Client: The target is dihydrofolate reductase from an unclassified Mesoplasma.

Target sequence: MITLIWAQTKKKVIGKDHQLPWKLVDEMKHFQQQTLNKSVLMGRKTWDALHIQPLPGRKNIVLTHQSRNNFPHQVEVITNLDSFLEQYTNQVEELMIIGGREVFDQVIKKANKLVVSIIDQDYPGDTYAPEIDPKVWKVVETKVYPEFSVYTFLRI

Starting minibinder: LEELLKGFSLEELSNVKIVVHIVVSGGLTEKERKELRRFMNENFTDDQKERVRAVVEEVMKRKAQ

Consultant: All structures and outcomes here come from computation, with nothing measured in the laboratory.

Client: What does Leu10Asp do in the binder's first helix?

Consultant: It is predicted to be helpful, and this mutant becomes the working design. The starting binder has no reliable placement on the target, whereas now Asp10 rests against target Gly57. Aspartate may suit a partly exposed spot better than leucine, though there are no earlier contacts to compare.

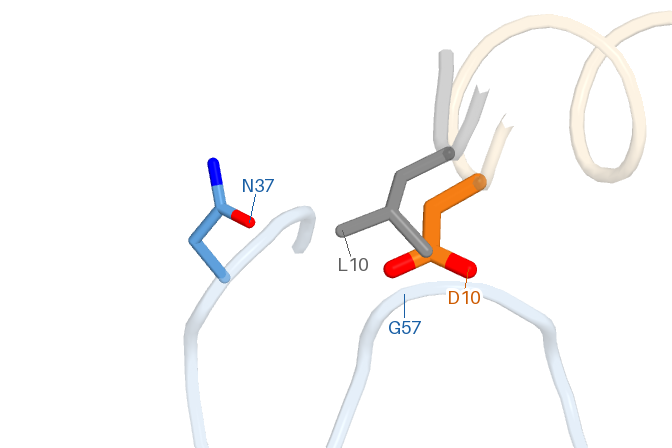
Leu10Asp near target Asn37 and Gly57, with the old side chain gray, the new one orange and target residues blue. The close-ups each come from a single predicted structure, whose polar contacts are dashed; the text goes by what most predictions agree on, which may be fewer bonds.

Client: And Leu36Phe, in the second helix?

Consultant: That mutant scores below the working design. Leucine and phenylalanine both only graze target Val25, so the larger ring gains nothing there. The contacts do not explain the decline.

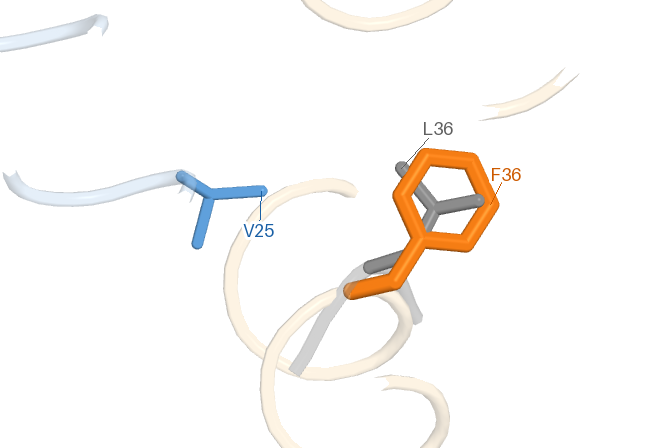
Leu36Phe with target Val25.

Client: What about Glu32Lys in the same helix?

Consultant: It is expected to hurt badly. Binder Glu32 lies against target Lys23, and with lysine the binder loses any dependable placement. Putting one positive charge beside another is a plausible cause.

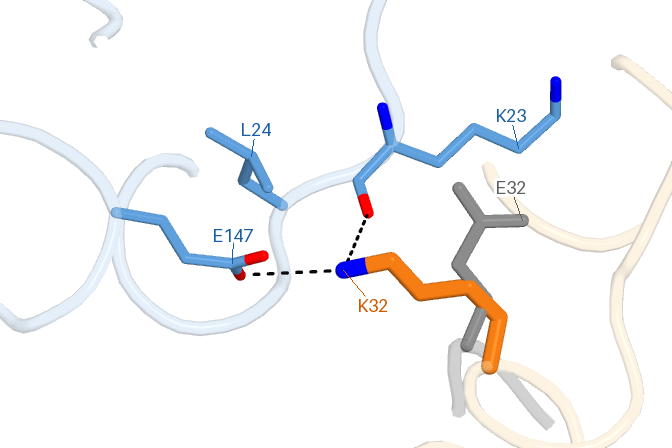
Glu32Lys with target Lys23, Leu24 and Glu147.

Client: How does Leu13Phe + Glu32Ile fare?

Consultant: The pair is predicted to be harmful. In the first helix, Phe13 keeps leucine's contact with target Pro56 and also reaches Ile52. Ile32 still touches target Lys23, but without a complementary charge, and binder Ile18 loses target Val25. Neither substitution can be blamed individually.

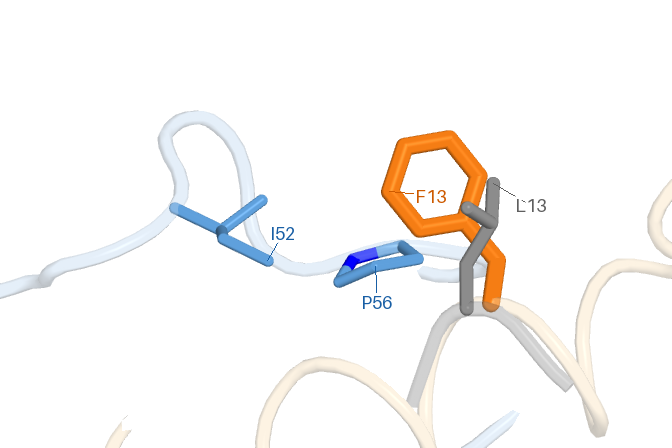
Leu13Phe with target Ile52 and Pro56.

Client: What happens with Glu35Asp, in the second helix?

Consultant: It scores above the working design and replaces it. Binder Glu35 sits near target Asp26, while the shorter Asp35 sits near target Glu147. Both pairings put negative charges together, so the reason is unclear, though shortening may ease the repulsion.

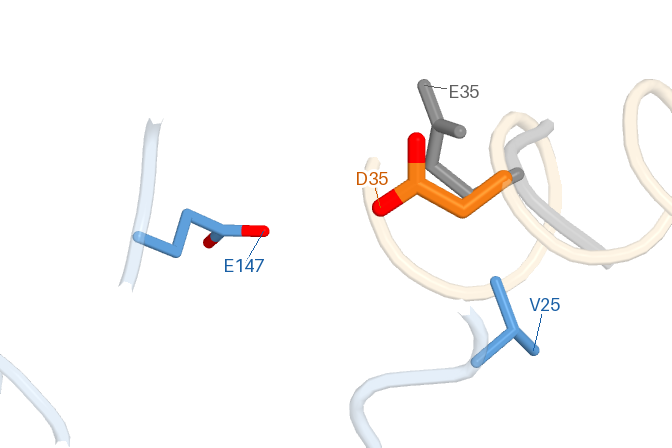
Glu35Asp with target Val25 and Glu147.

Client: And Asp35Tyr?

Consultant: This is predicted to be very harmful. Tyrosine removes the like-charge pairing with target Glu147, but the complex can no longer be modelled with confidence. The position may lack room for a ring.

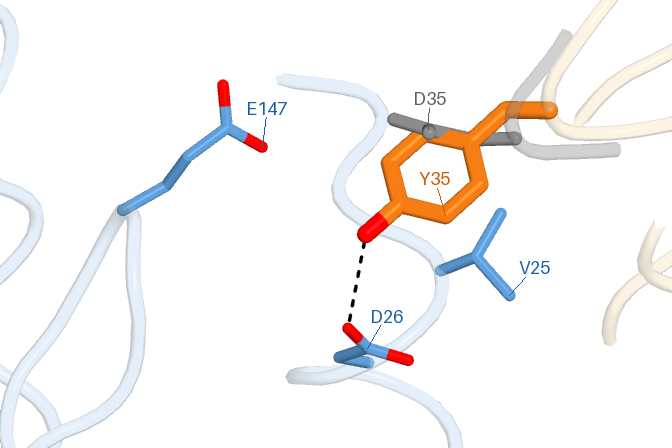
Asp35Tyr with target Val25, Asp26 and Glu147.

Client: What about Glu11Met + Asn15Val, both in the first helix?

Consultant: Together they are expected to hurt. Met11 keeps glutamate's contact with target Leu36 but cannot form its salt bridge to Lys29. Asn15 hydrogen-bonds to target Lys29 and Gln32, whereas Val15 makes no lasting contact. Losing these polar links without replacement probably matters, though each substitution's share is unknown.

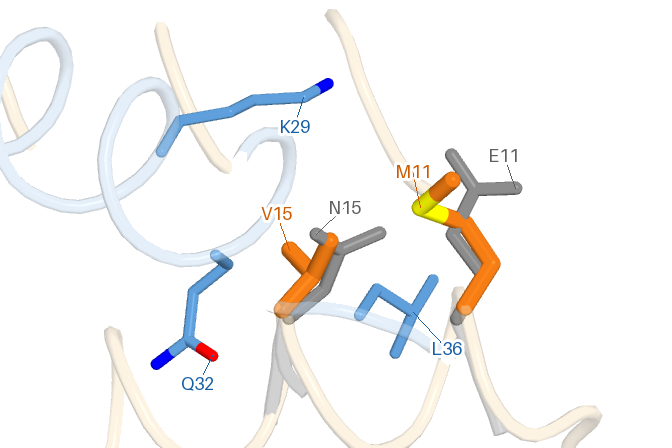
Glu11Met + Asn15Val with target Lys29, Gln32 and Leu36.

Client: Does Val55Ile, in the third helix, make a difference?

Consultant: It is predicted to be harmless, with no gain either, so valine stays. Neither side chain engages the target consistently, which probably leaves the extra carbon little to affect.

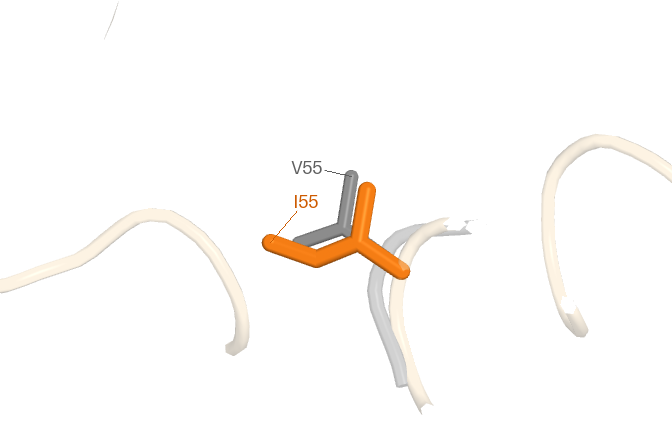
Val55Ile, with no target residue near enough to draw.

Client: And Ile22Val, in the first helix?

Consultant: The mutant scores about level with the working design, which keeps isoleucine. Ile22 touches target Lys23, Val25 and Met28, and the smaller valine gives up only Val25. That contact appears dispensable.

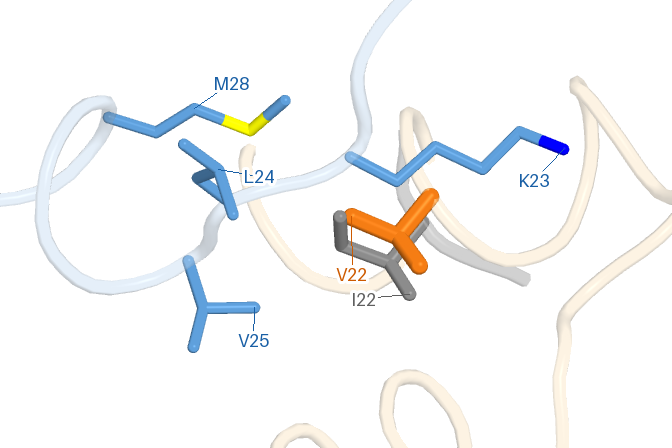
Ile22Val with target Lys23, Leu24, Val25 and Met28.

Client: What does Arg38Glu do in the second helix?

Consultant: It scores far below the working design. Binder Arg38 forms a salt bridge with target Asp26, while glutamate, sharing that residue's charge, finds no stable partner. Binder Glu11 and Asn15 also lose target Lys29, and binder Ile18 loses target Val25. The bridge may therefore help seat both helices.

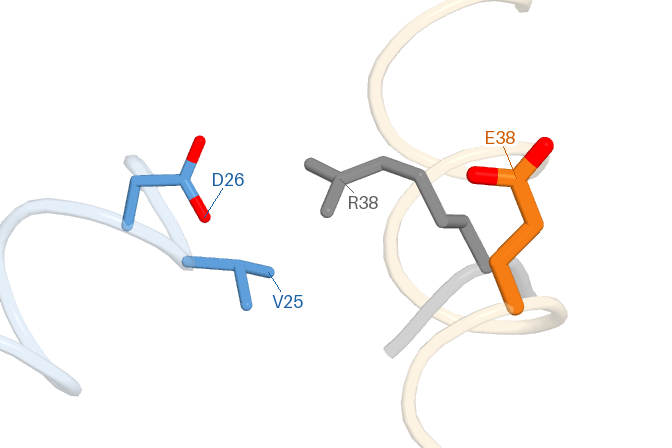
Arg38Glu with target Val25 and Asp26.

Client: How about Ser25Met, at the end of the first helix?

Consultant: It is expected neither to help nor to hurt, and serine stays. Either residue lies against target Lys23. Binder Asn43 gains a hydrogen bond to target Lys29, while binder Asn15 loses a backbone hydrogen bond with target Gln32, perhaps an even trade.

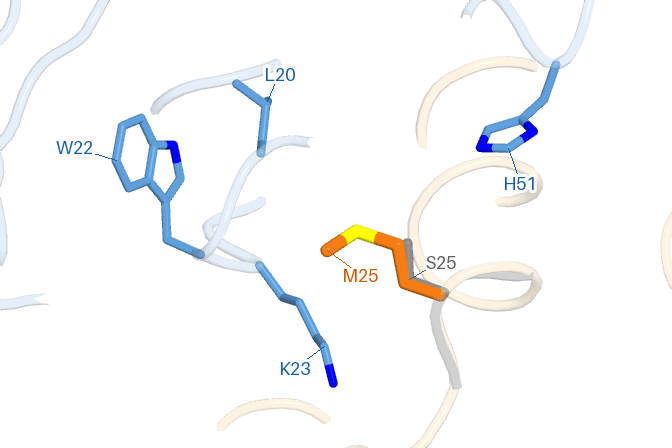
Ser25Met with target Leu20, Trp22, Lys23 and His51.

Client: And Ile18Tyr, midway along that helix?

Consultant: The prediction is that it is severely harmful. Ile18 nestles against target Val25, Met28 and Lys29, and tyrosine keeps only the first two. Binder Ser14, Asn15 and Lys17 lose their links to target Pro56, Lys29 and Leu55, respectively. New contacts elsewhere with target Lys23, Lys29 and Glu147 suggest that the bulky ring shifts the binder into a poorer fit.

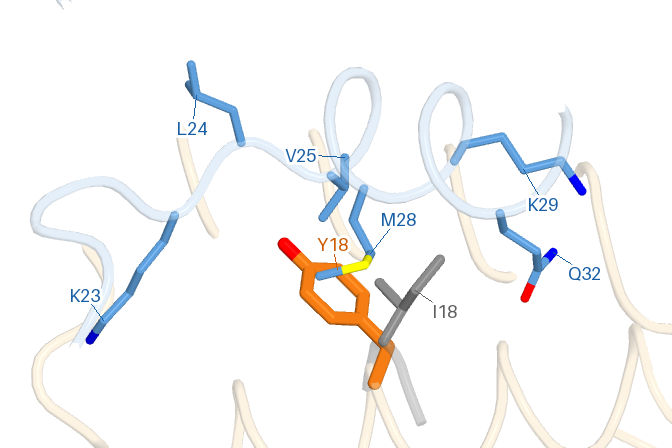
Ile18Tyr with target Val25, Met28, Lys29 and their neighbors.

Client: What about Asp35Ile?

Consultant: It is expected to hurt considerably. Isoleucine trades the proximity to target Glu147 for packing against Val25, and binder Glu32 gains a salt bridge to target Lys23. However, the first helix loses contacts with target Leu36, Gln32 and Ile52. Taken with glutamate and tyrosine, this suggests that binder position 35 prefers something short and polar.

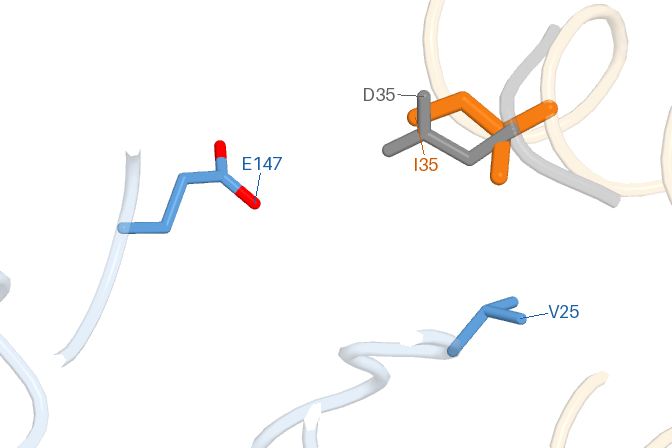
Asp35Ile with target Val25 and Glu147.

Client: How does Asn15Lys fare?

Consultant: It scores below the working design. Asparagine's hydrogen bonds to target Lys29 and Gln32 disappear, and lysine forms nothing steady in their place. Binder Glu11 also loses its salt bridge. Target Lys29 probably repels the new positive charge.

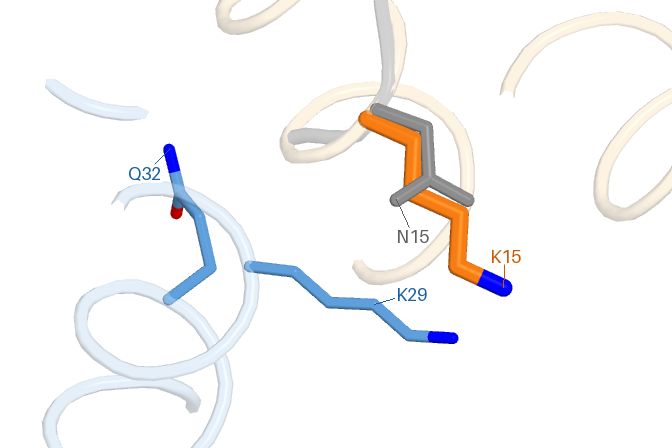
Asn15Lys with target Lys29 and Gln32.

Client: And next door, Ser14Leu?

Consultant: That is predicted to be harmful. Binder Ser14 touches target Gln32 and hydrogen-bonds to Arg58 and the Pro56 backbone. Leucine packs against target Gln32, Leu36 and Pro56 but has no hydroxyl for those bonds, and binder Asn15 loses its bonds to Gln32 too. The added nonpolar contact apparently cannot compensate.

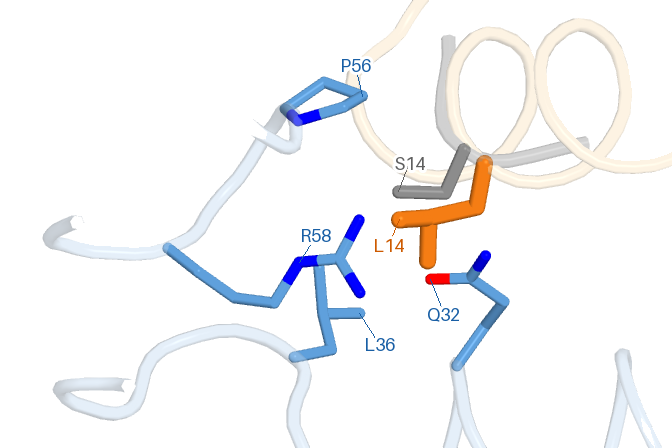
Ser14Leu with target Gln32, Leu36, Pro56 and Arg58.

Client: What does Asn15Phe do?

Consultant: It is expected to help, and it joins the working design. Phenylalanine gives up asparagine's hydrogen bonds and lies against target Lys29, while binder Ile18 gains target Gln32. The gain comes despite losing binder Glu11's salt bridge and binder Ser14's bond to target Pro56. The ring may cover the hydrocarbon stretch of Lys29, providing packing that neither valine nor lysine achieves here.

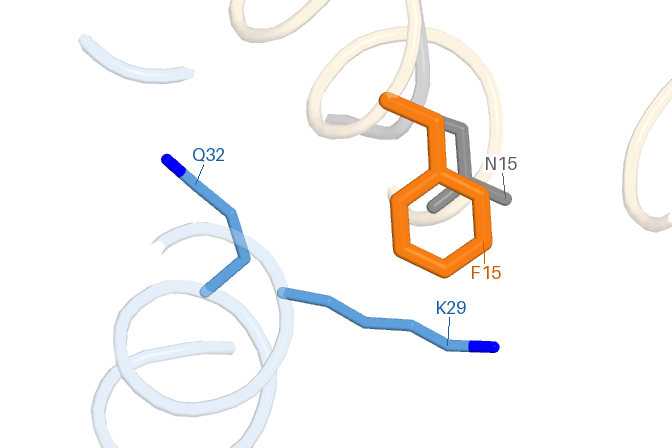
Asn15Phe with target Lys29 and Gln32.

Client: And Lys17Ile + Val23Lys, in the first helix?

Consultant: This mutant scores above the working design, so both substitutions are kept. Binder Lys17 touches target Ile52 and Leu55, while Ile17 touches Ile52 and Pro56, a nonpolar patch that plausibly suits it. Binder position 23 has no persistent target contact as either valine or lysine. Binder Ser14 gains a hydrogen bond to target Gln32, and binder Ile22 loses target Lys23. The credit cannot be divided between the two substitutions.

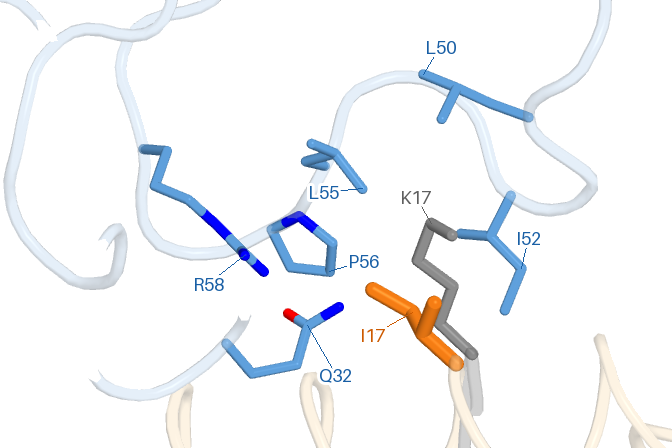
Lys17Ile with target Ile52, Leu55, Pro56 and their neighbors.

Client: Which design is best overall?

Consultant: That one, carrying Leu10Asp + Asn15Phe + Lys17Ile + Val23Lys + Glu35Asp. It scores far above the start, and its interface is predicted with confidence.

Final sequence: LEELLKGFSDEELSFVIIVVHIKVSGGLTEKERKDLRRFMNENFTDDQKERVRAVVEEVMKRKAQ

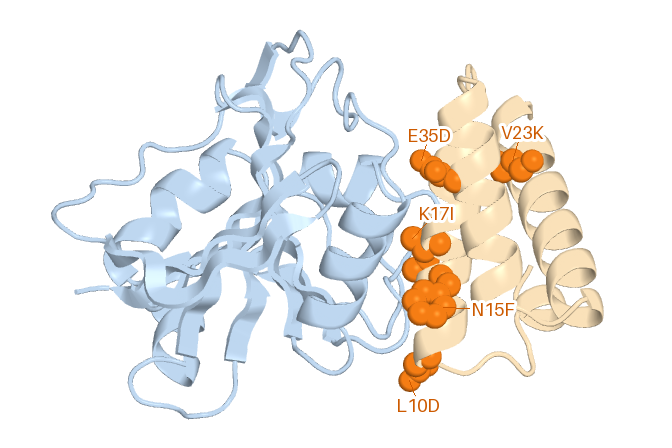
The final complex, with the target pale blue, the binder pale orange and side chains that differ from the start as orange spheres.

Client: So what does this target want from a binder?

Consultant: The predictions favor a largely nonpolar first helix with polar anchors around it. Binder Ile18 and Ile22, both branched and aliphatic, cover target Val25 and Met28, while aromatic Phe15 lies on target Lys29. Binder Leu13 and Ile17 meet the target's Ile52 and Pro56 patch, and binder Val20, His21 and Val24 gather around target His51.

Among the binder's polar residues, they favor Asp10 by target Gly57, a small hydrogen-bonding Ser14 for target Gln32 and Arg58, and positive Arg38 for target Asp26. In the second helix, they also favor Glu32 beside target Lys23 and a short Asp35, whose acidic neighbor, target Glu147, forms a salt bridge with binder Lys31.

They disfavor lysine at binder positions 15 and 32, glutamate at 38, and bulkier replacements at 14, 18, 35 and 36. Extra nonpolar contact is not expected to help when it displaces the interactions already holding the helices in place.